# Editing a minibinder against a DUF7674 domain-containing protein

The starting design is a 91-residue minibinder that rests its second and fourth helices against a largely helical surface of its target, a DUF7674 domain-containing protein from a Gammaproteobacteria bacterium.

Target sequence: MITKEEMLNPVLVVSPDFSPVWNKLLNEHLSDGTLPVYVGLTELAKHISELHQNKRSDEIKEVFAIVEQWIAEGDSFVHEAATSGLLEDLQNINIVGAGISLQLKPYLLPETERWWENNLNAWLKWE

Starting design: MSRAEKVRELGDEIVEAFKRGKSYFEILALFMKIVRKNPGNFKAISKYTTKQIKKEMPDNKIAAFLFKFMVRKGRKYLRDIGFDVDDDDDD

The two are predicted to dock like this:
């Protein structure tokens, strides 16, 4: 199973421009004794939005392949962080009217798409 | 500065970001930074800000909804980095 400590490493390989962002967060949290994954995933959501705006679709595909592994093969922390952390952040930018979230749907692999739709159905029931 | 005045000042900064139409990421980053620097005031800041959004932006249910998500993420974040933040019975 993919662990909290391992989950972001592949992202740094496929999308190296995220490394300075992640390293800054690590440096800011040196005294905290654990990895700042939830704020890291919020920054990853921002990074994915920027990749989309810059039309870097191959990198987006690679990142969502990793997200699929988090959802399918992650431990309970990784699974929750992927579905309730990252996917919700990506969806919430659509609520503010950015529209980017709908354009990300073609990148979603099967388990990611299933949880993306589960989140949206919960949101629609709130209305 | 009293604790109450500090809580009000920090919460008002978040409300102003919503009123100025800052992006989701900008507001969430602001909130995360505020609560990391003020973990003992997390609950007070969150409750004050929720109240002020409903008061100053009563027709903007989306802002109130999004801030609920931000509070839950802020709690997970603070616990993730080692702060003892009690469960909230947010109403």
């Amino acid at each position: 199973m993919i662990t909290k400590e391992e989950m972001l490493n592949p992202v740094l390989v496929v999308s190296p421009d995220f490394s300075p962002v992640w390293n800054k967060l690590l440096n800011e949290h040196l005294s905290d004794g654990t990895l700042p994954v939830y704020v890291g995933l919020t920054e990853l959501a921002k990074h994915i939005s920027e990749l989309h705006q810059n039309k870097r679709s191959d990198e987006i595909k690679e990142v969502f392949a990793i997200v699929e592994q988090w959802i399918a093969e992650g431990d309970s922390f990784v699974h929750e962080a992927a579905t309730s952390g990252l996917l919700e952040d990506l969806q919430n930018i659509n609520i503010v009217g950015a529209g980017i979230s709908l354009q990300l749907k073609p990148y979603l692999l099967p388990e990611t798409e299933r949880w993306w739709e589960n989140n949206l159905n919960a949101w629609l029931k709130w209305e | 500065m009293s604790r109450a005045e500090k809580v009000r000042e920090l919460g008002d900064e978040i409300v102003e970001a919503f009123k100025r139409g800052k992006s989701y990421f900008e507001i969430l980053a602001l909130f995360m930074k505020i609560v990391r620097k003020n973990p003992g005031n997390f609950k007070a800041i969150s409750k004050y800000t929720t109240k002020q959004i409903k008061k100053e932006m009563p027709d903007n249910k989306i802002a109130a909804f999004l801030f609920k998500f931000m509070v839950r993420k802020g709690r997970k974040y603070l616990r993730d980095i080692g702060f003892d933040v009690d469960d909230d019975d947010d109403d």

On binder helix 2, Y24, F25 and L28 cover the target around T42, D89 and N92, while R36 reaches target D32. Helix 4 runs from target I95, W123 and W126, past the acidic E88 and D89, to a site where binder D80 meets target K4.

All structures here are computed, and every verdict on binding comes from a prediction about the interface, not a measurement. Each round edits the reference, meaning the best binder so far, and is judged against it.

## Round 1: D80V

Binder D80, on helix 4, forms a salt bridge with target K4, hydrogen-bonds to the backbone of V37 and Y38, and lies against Y38 and F77. With D80V, predicted binding drops. Valine keeps the aromatic neighbours but loses the polar bonds, which suggests that this site rewards a carboxylate more than added hydrophobic surface.

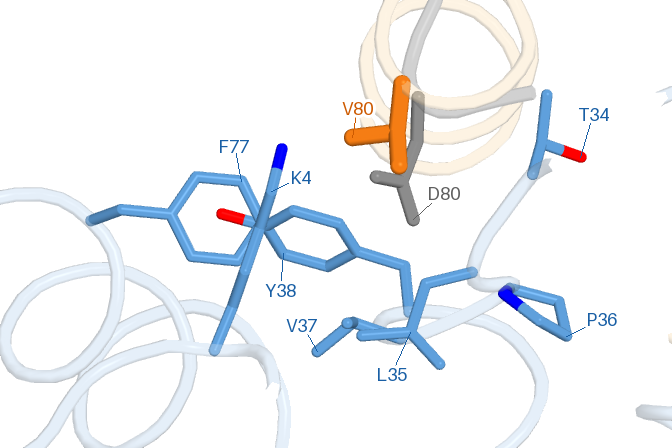
D80V is shown with the old side chain in gray, the new one in orange, and target residues including K4, V37, Y38 and F77 in blue. The close-ups each come from a single predicted structure, whose polar contacts are dashed; some don't hold up in repeat predictions, and the text doesn't count them.

## Round 2: R36A

Binder R36, on helix 2, pairs with target D32 and hydrogen-bonds to H29 and the backbone of E28. Modelled binding strength for R36A seems lower than for the reference. Alanine makes no lasting contact, probably because it lacks both the reach and the charge of arginine. A new salt bridge from binder R79 to target E80 does not make up the loss.

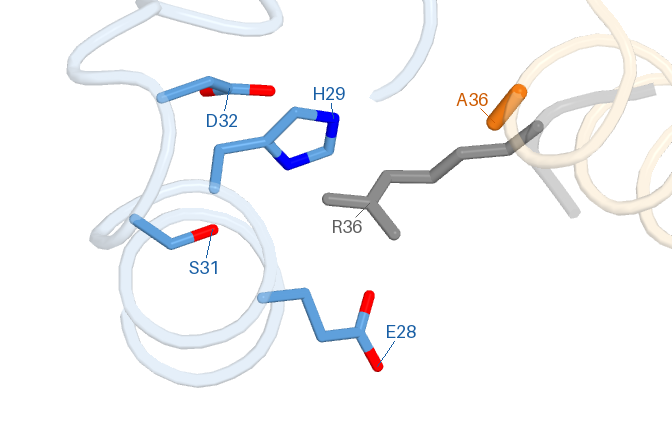
R36A is shown with target E28, H29 and D32.

## Round 3: L66T+Y77A

On helix 4, binder L66 rests against target N92 and I95, while binder Y77 hydrogen-bonds to target H29 and touches V39. Introducing L66T+Y77A is expected to lower binding. The variant cannot be placed reliably on the target, so its contacts are unknown. Smaller side chains plausibly loosen the packing along the helix, but the cost cannot be assigned to either edit.

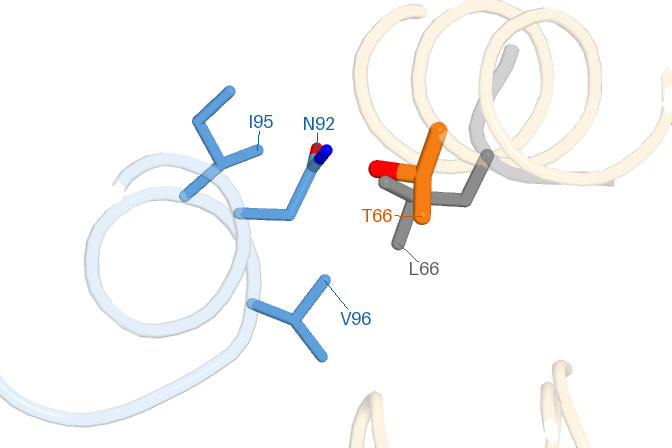
L66T is shown with target N92, I95 and V96.

## Round 4: L28R

Binder L28, on helix 2, sits against target T42. With L28R, predicted engagement of the target wanes sharply, and no dependable bound arrangement emerges. Arginine is longer than leucine and needs water or a partner for its charge, so it may fit poorly where the helix lies close against the target.

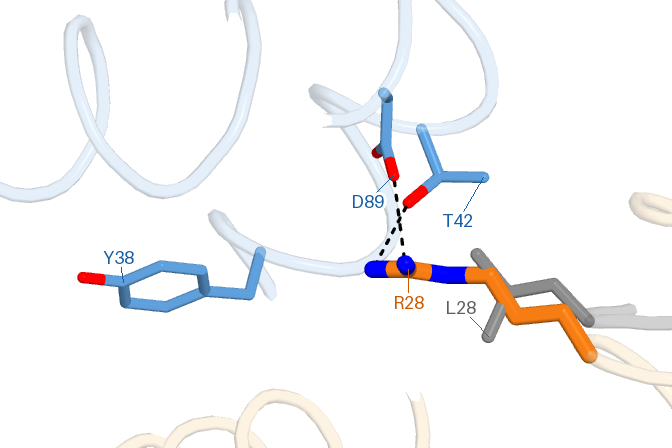
L28R is shown with target Y38, T42 and D89.

## Round 5: Y24D+K76G

Binder Y24, on helix 2, hydrogen-bonds to target D89 and N92. Binder K76, on helix 4, lies along target Y38 and pairs with target E80. In the prediction, Y24D+K76G strongly disfavors complex formation, leaving the binder's position uncertain. Aspartate could repel target D89, while glycine removes a salt-bridging side chain and tends to weaken helices. Either or both may be responsible.

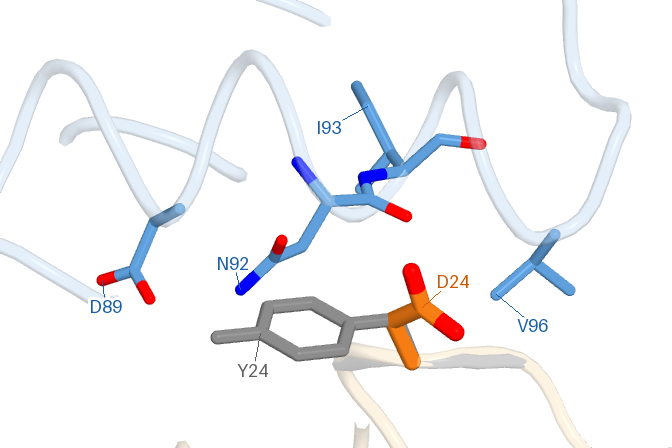
Y24D is shown with target D89, N92, I93 and V96, with the variant laid onto the earlier design's pose.

## Round 6: I62M+F65P

Early in helix 4, binder I62 touches target I95, and binder F65 touches target I95, W123 and W126. Given I62M+F65P, computed binding stays about level. Methionine reaches target I95 and W123, while proline retains only W123. The phenyl ring therefore seems dispensable, although methionine may be compensating for its loss. Neither edit is kept.

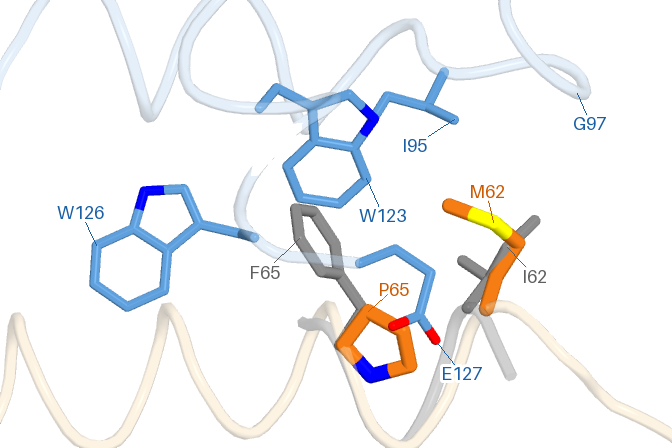
I62M+F65P is shown with target I95, W123 and W126.

## Round 7: Y24Q

Besides its hydrogen bonds, binder Y24 lies closely against target D89 and N92. Predicted binding strength for Y24Q seems lower than for the reference, and the complex is too uncertain for contacts to be read. Since glutamine can also form hydrogen bonds, polarity alone appears insufficient. The tyrosine ring probably supplies packing and holds its hydroxyl at a useful distance.

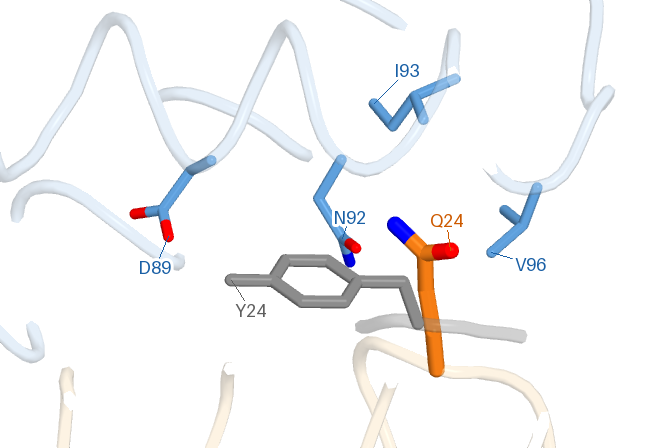
Y24Q is shown with target D89, N92, I93 and V96.

## Round 8: R36W+D80I

Binder R36 forms a salt bridge with target D32, and binder D80 forms another with target K4. Introducing R36W+D80I is predicted to lower binding greatly. No trustworthy placement results. Both edits exchange a charged group for a hydrophobic one, and the loss agrees with rounds 1 and 2, though their separate shares are unknown.

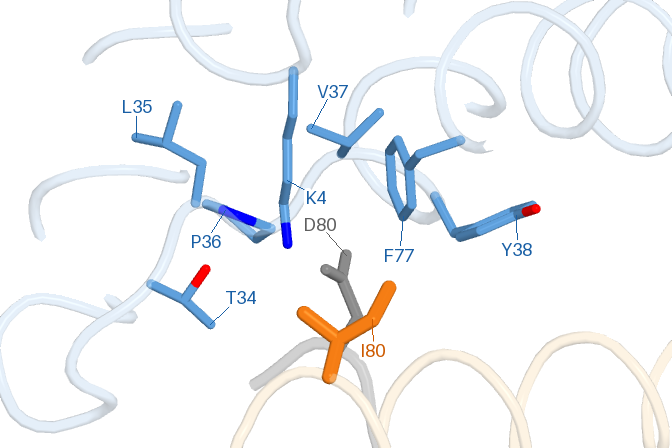
D80I is shown with target K4, V37, Y38 and F77, with the variant laid onto the earlier design's pose.

## Round 9: F65K

Binder F65 presents its ring to target I95, W123 and W126. With F65K, modelled engagement of the target intensifies. Lysine gives up I95 but stays against both tryptophans and hydrogen-bonds to their backbone, and binder F69 gains contact with target W126. The likely advantage is that lysine's hydrocarbon stem preserves packing while its amino group reaches carbonyls that phenylalanine cannot satisfy. This variant becomes the reference.

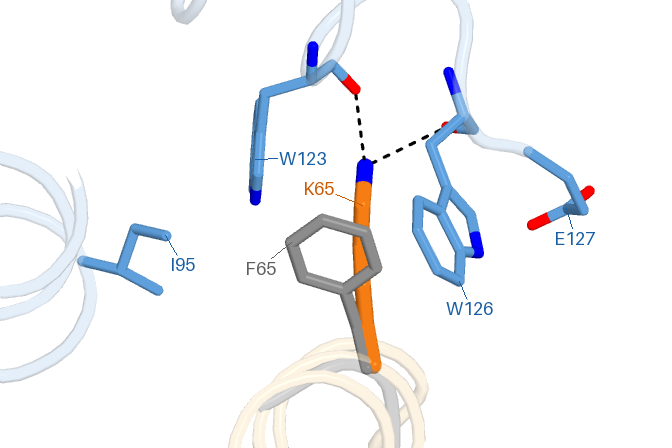
F65K is shown with target I95, W123, W126 and E127.

## Round 10: A64L

Binder A64, on helix 4, has no persistent contact with the target. The prediction suggests that A64L leaves complex formation essentially unaffected. Leucine finds no partner either, and binder F69 loses its contact with target W126. Added bulk here probably falls outside the interface, and the edit is set aside.

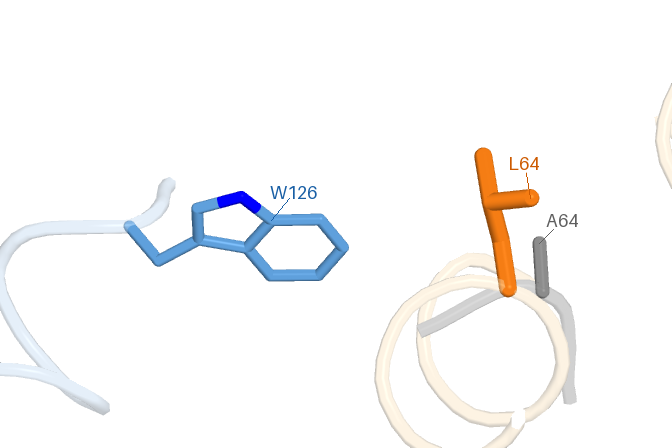
A64L is shown with target W126.

## Round 11: K73S

Binder K73, midway along helix 4, hydrogen-bonds to the backbone of target S84 and G85 and forms salt bridges with E88 and D89. Given K73S, predicted binding drops. Serine holds none of these contacts. Although polar, it is presumably too short to span the gap to this cluster of carbonyls and carboxylates.

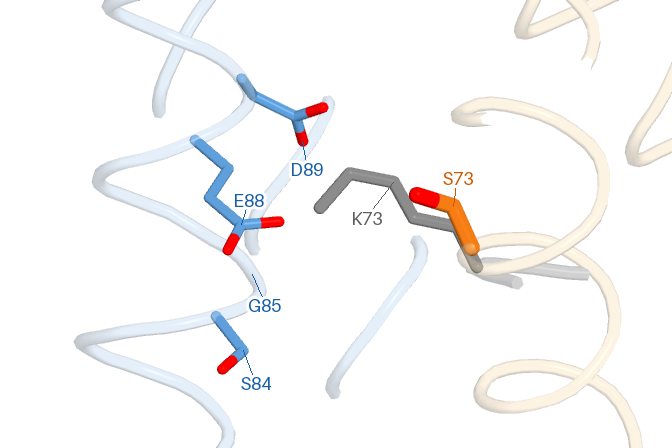
K73S is shown with target S84, G85, E88 and D89.

## Round 12: L66A+I81N

Binder L66 meets target N92 and I95, while binder I81, at the end of helix 4, nestles against target H29, D32 and P36. Computed binding strength for L66A+I81N seems far lower than for the reference. The variant has no well-defined seat on the target. Losing nonpolar surface toward both ends of the helix is a plausible cause, but neither edit is tested alone.

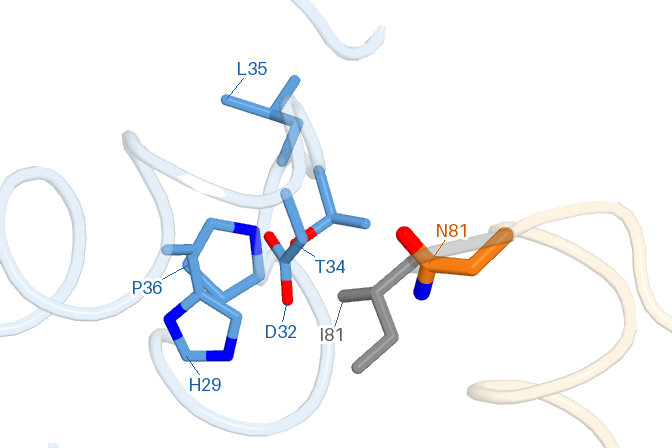
I81N is shown with target H29, D32, T34 and P36.

## Round 13: F25L+K73Q

Binder F25, on helix 2, covers target T42, A45, K46 and I93, and binder K73 bonds to target S84, G85, E88 and D89. Introducing F25L+K73Q is expected to leave binding roughly intact. Leucine keeps all of its patch except T42, and glutamine hydrogen-bonds to target D89 and the G85 backbone. Set beside K73S, this suggests that reach and hydrogen bonding matter more than charge at position 73. The reference is unchanged.

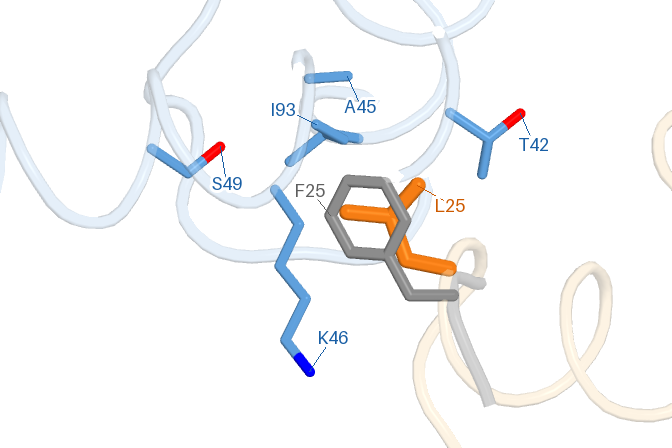
F25L is shown with target T42, A45, K46 and I93.

## Round 14: P39K+I81F

Binder P39 lies in a loop with no stable target contact, and binder I81 touches target H29, D32 and P36. With P39K+I81F, predicted engagement intensifies. The lysine only grazes target D32, while phenylalanine lies against target H29, D32 and T34. Nearby, binder R79 replaces K76 in the salt bridge to target E80, and binder D80 loses hydrogen bonds to target K4 and V37.

The broad aromatic face may suit this patch, but the contacts do not settle which edit helps. Both join F65K in the new reference.

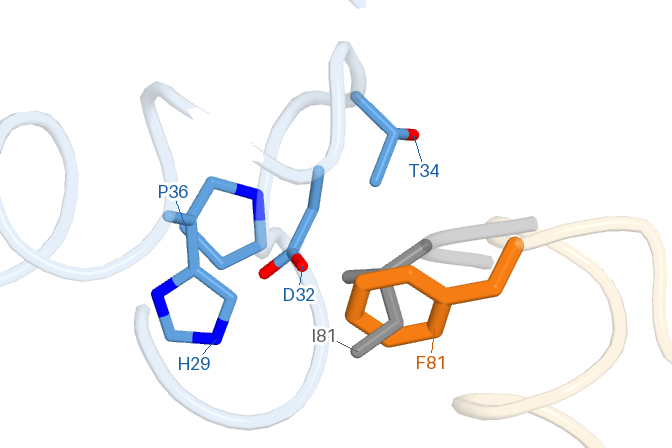
I81F is shown with target H29, D32, T34 and P36.

## Round 15: F25L

Binder F25 still covers target T42, A45, K46 and I93. By prediction, F25L alone likely leaves complex formation unaffected. Leucine again loses T42 and retains the rest, so a smaller hydrophobic side chain appears sufficient here. With no clear gain, the reference keeps phenylalanine.

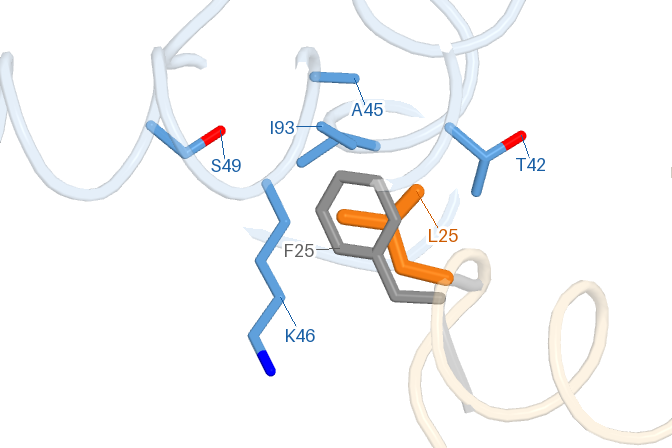
F25L is shown with target T42, A45, K46, S49 and I93.

## Round 16: F69T+D80P

On helix 4, binder F69 contacts target E88, W123 and W126, while binder D80 pairs with target K4 and touches F77. Given F69T+D80P, modelled binding drops. Threonine retains only target E88, proline touches only target T34, and binder F81 loses target H29. The missing tryptophan contacts, the lost salt bridge and proline's strain on a helix could each contribute.

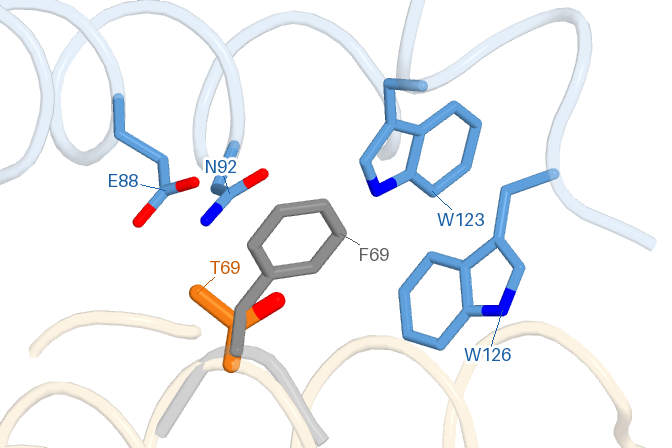
F69T is shown with target E88, N92, W123 and W126.

## Round 17: D80E

In the reference, binder D80 holds target K4 and F77 but no longer bonds to the backbone of V37 and Y38. Predicted binding strength for D80E seems higher than for the reference. Glutamate keeps the salt bridge, restores those backbone bonds and lies against target P36, V37, Y38 and F77. Its own backbone hydrogen-bonds to target T34, and binder K76 regains its salt bridge with the target's E80.

The extra methylene probably lets the same charge reach both the lysine and the backbone amides. D80E is carried forward.

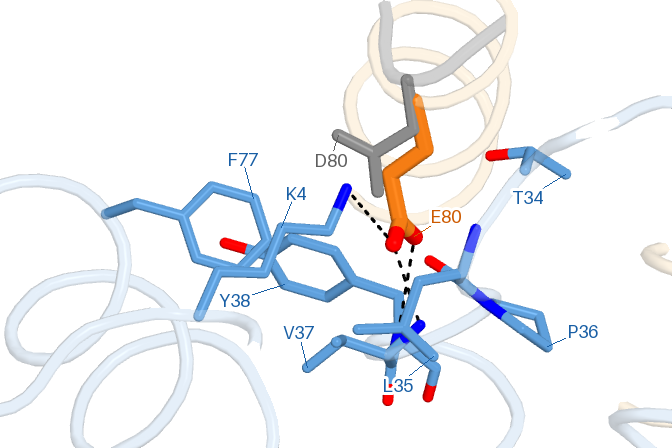
D80E is shown with target K4, T34, P36, V37, Y38 and F77.

## Round 18: D91N

Binder D91 ends the acidic tail and makes no sustained contact with the target. Introducing D91N is predicted to leave binding about as it is. Asparagine finds no partner either, so this charge probably matters little to the interface. The edit is not retained.

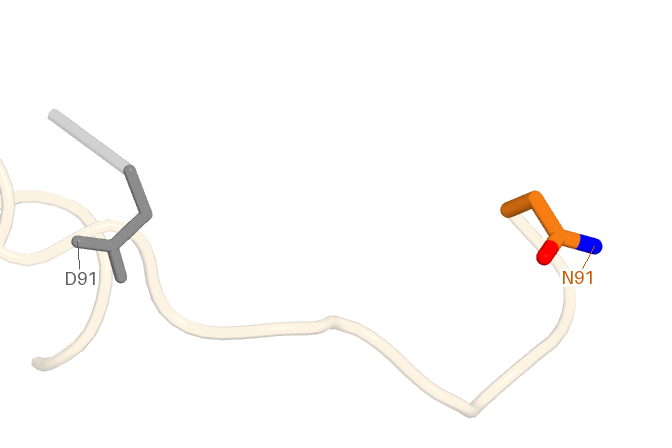
D91N is shown with the old binder laid onto the new pose and no target residue near enough to draw.

## Round 19: I62M+E80K

Binder I62 only brushes target I95, while binder E80 pairs with target K4 and bonds to the backbone of V37 and Y38. With I62M+E80K, computed engagement wanes steeply, and the binder can no longer be positioned with confidence. The charge reversal is the likelier cause, since lysine would face target K4 and cannot accept hydrogen bonds from backbone amides. I62M appears tolerated in round 6, but it is never tested alone.

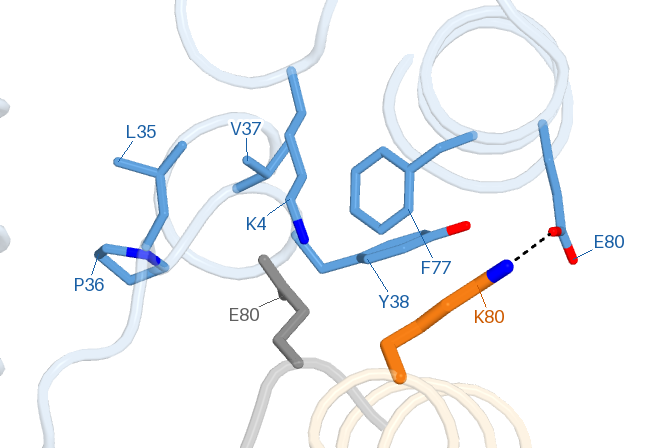
Binder E80K is shown with the target's K4, V37, Y38, F77 and E80.

## The resulting design: P39K+F65K+D80E+I81F

The best design overall is the reference set in round 17. Its predicted binding is far better than that of the starting design, and its interface is modelled with confidence.

Final design: MSRAEKVRELGDEIVEAFKRGKSYFEILALFMKIVRKNKGNFKAISKYTTKQIKKEMPDNKIAAKLFKFMVRKGRKYLREFGFDVDDDDDD

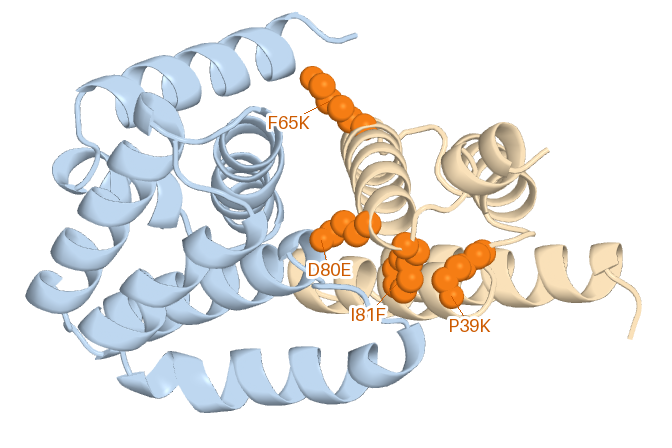
The final complex is shown with the target in pale blue, the binder in pale orange, and the side chains of P39K, F65K, D80E and I81F as orange spheres.

## What this target wants from a binder

On helix 4, the predictions favor polar side chains long enough to reach the target's backbone. Binder position 80 does best with an acid, glutamate in the final setting, facing target K4, V37 and Y38. Position 65 benefits from lysine against target W123 and W126. Position 73 calls for a long hydrogen-bond donor near target G85 and D89, with glutamine apparently able to replace lysine. Binder L66, F69, K76, Y77 and F81 supply further packing and polar bonds, although the evidence for each, as for K39 in the loop, comes from paired edits.

On helix 2, the predictions favor tyrosine at 24 against target D89 and N92, leucine at 28 against target T42, and arginine at 36 beside target D32. Position 25 accepts either phenylalanine or leucine.

They weigh against removing or reversing the charge at binder position 80, placing arginine at 28, cutting back the side chains at 36 or 73, and giving up the ring at 24. The edits at 64 and 91, which make no lasting contact with the target, bring no predicted benefit.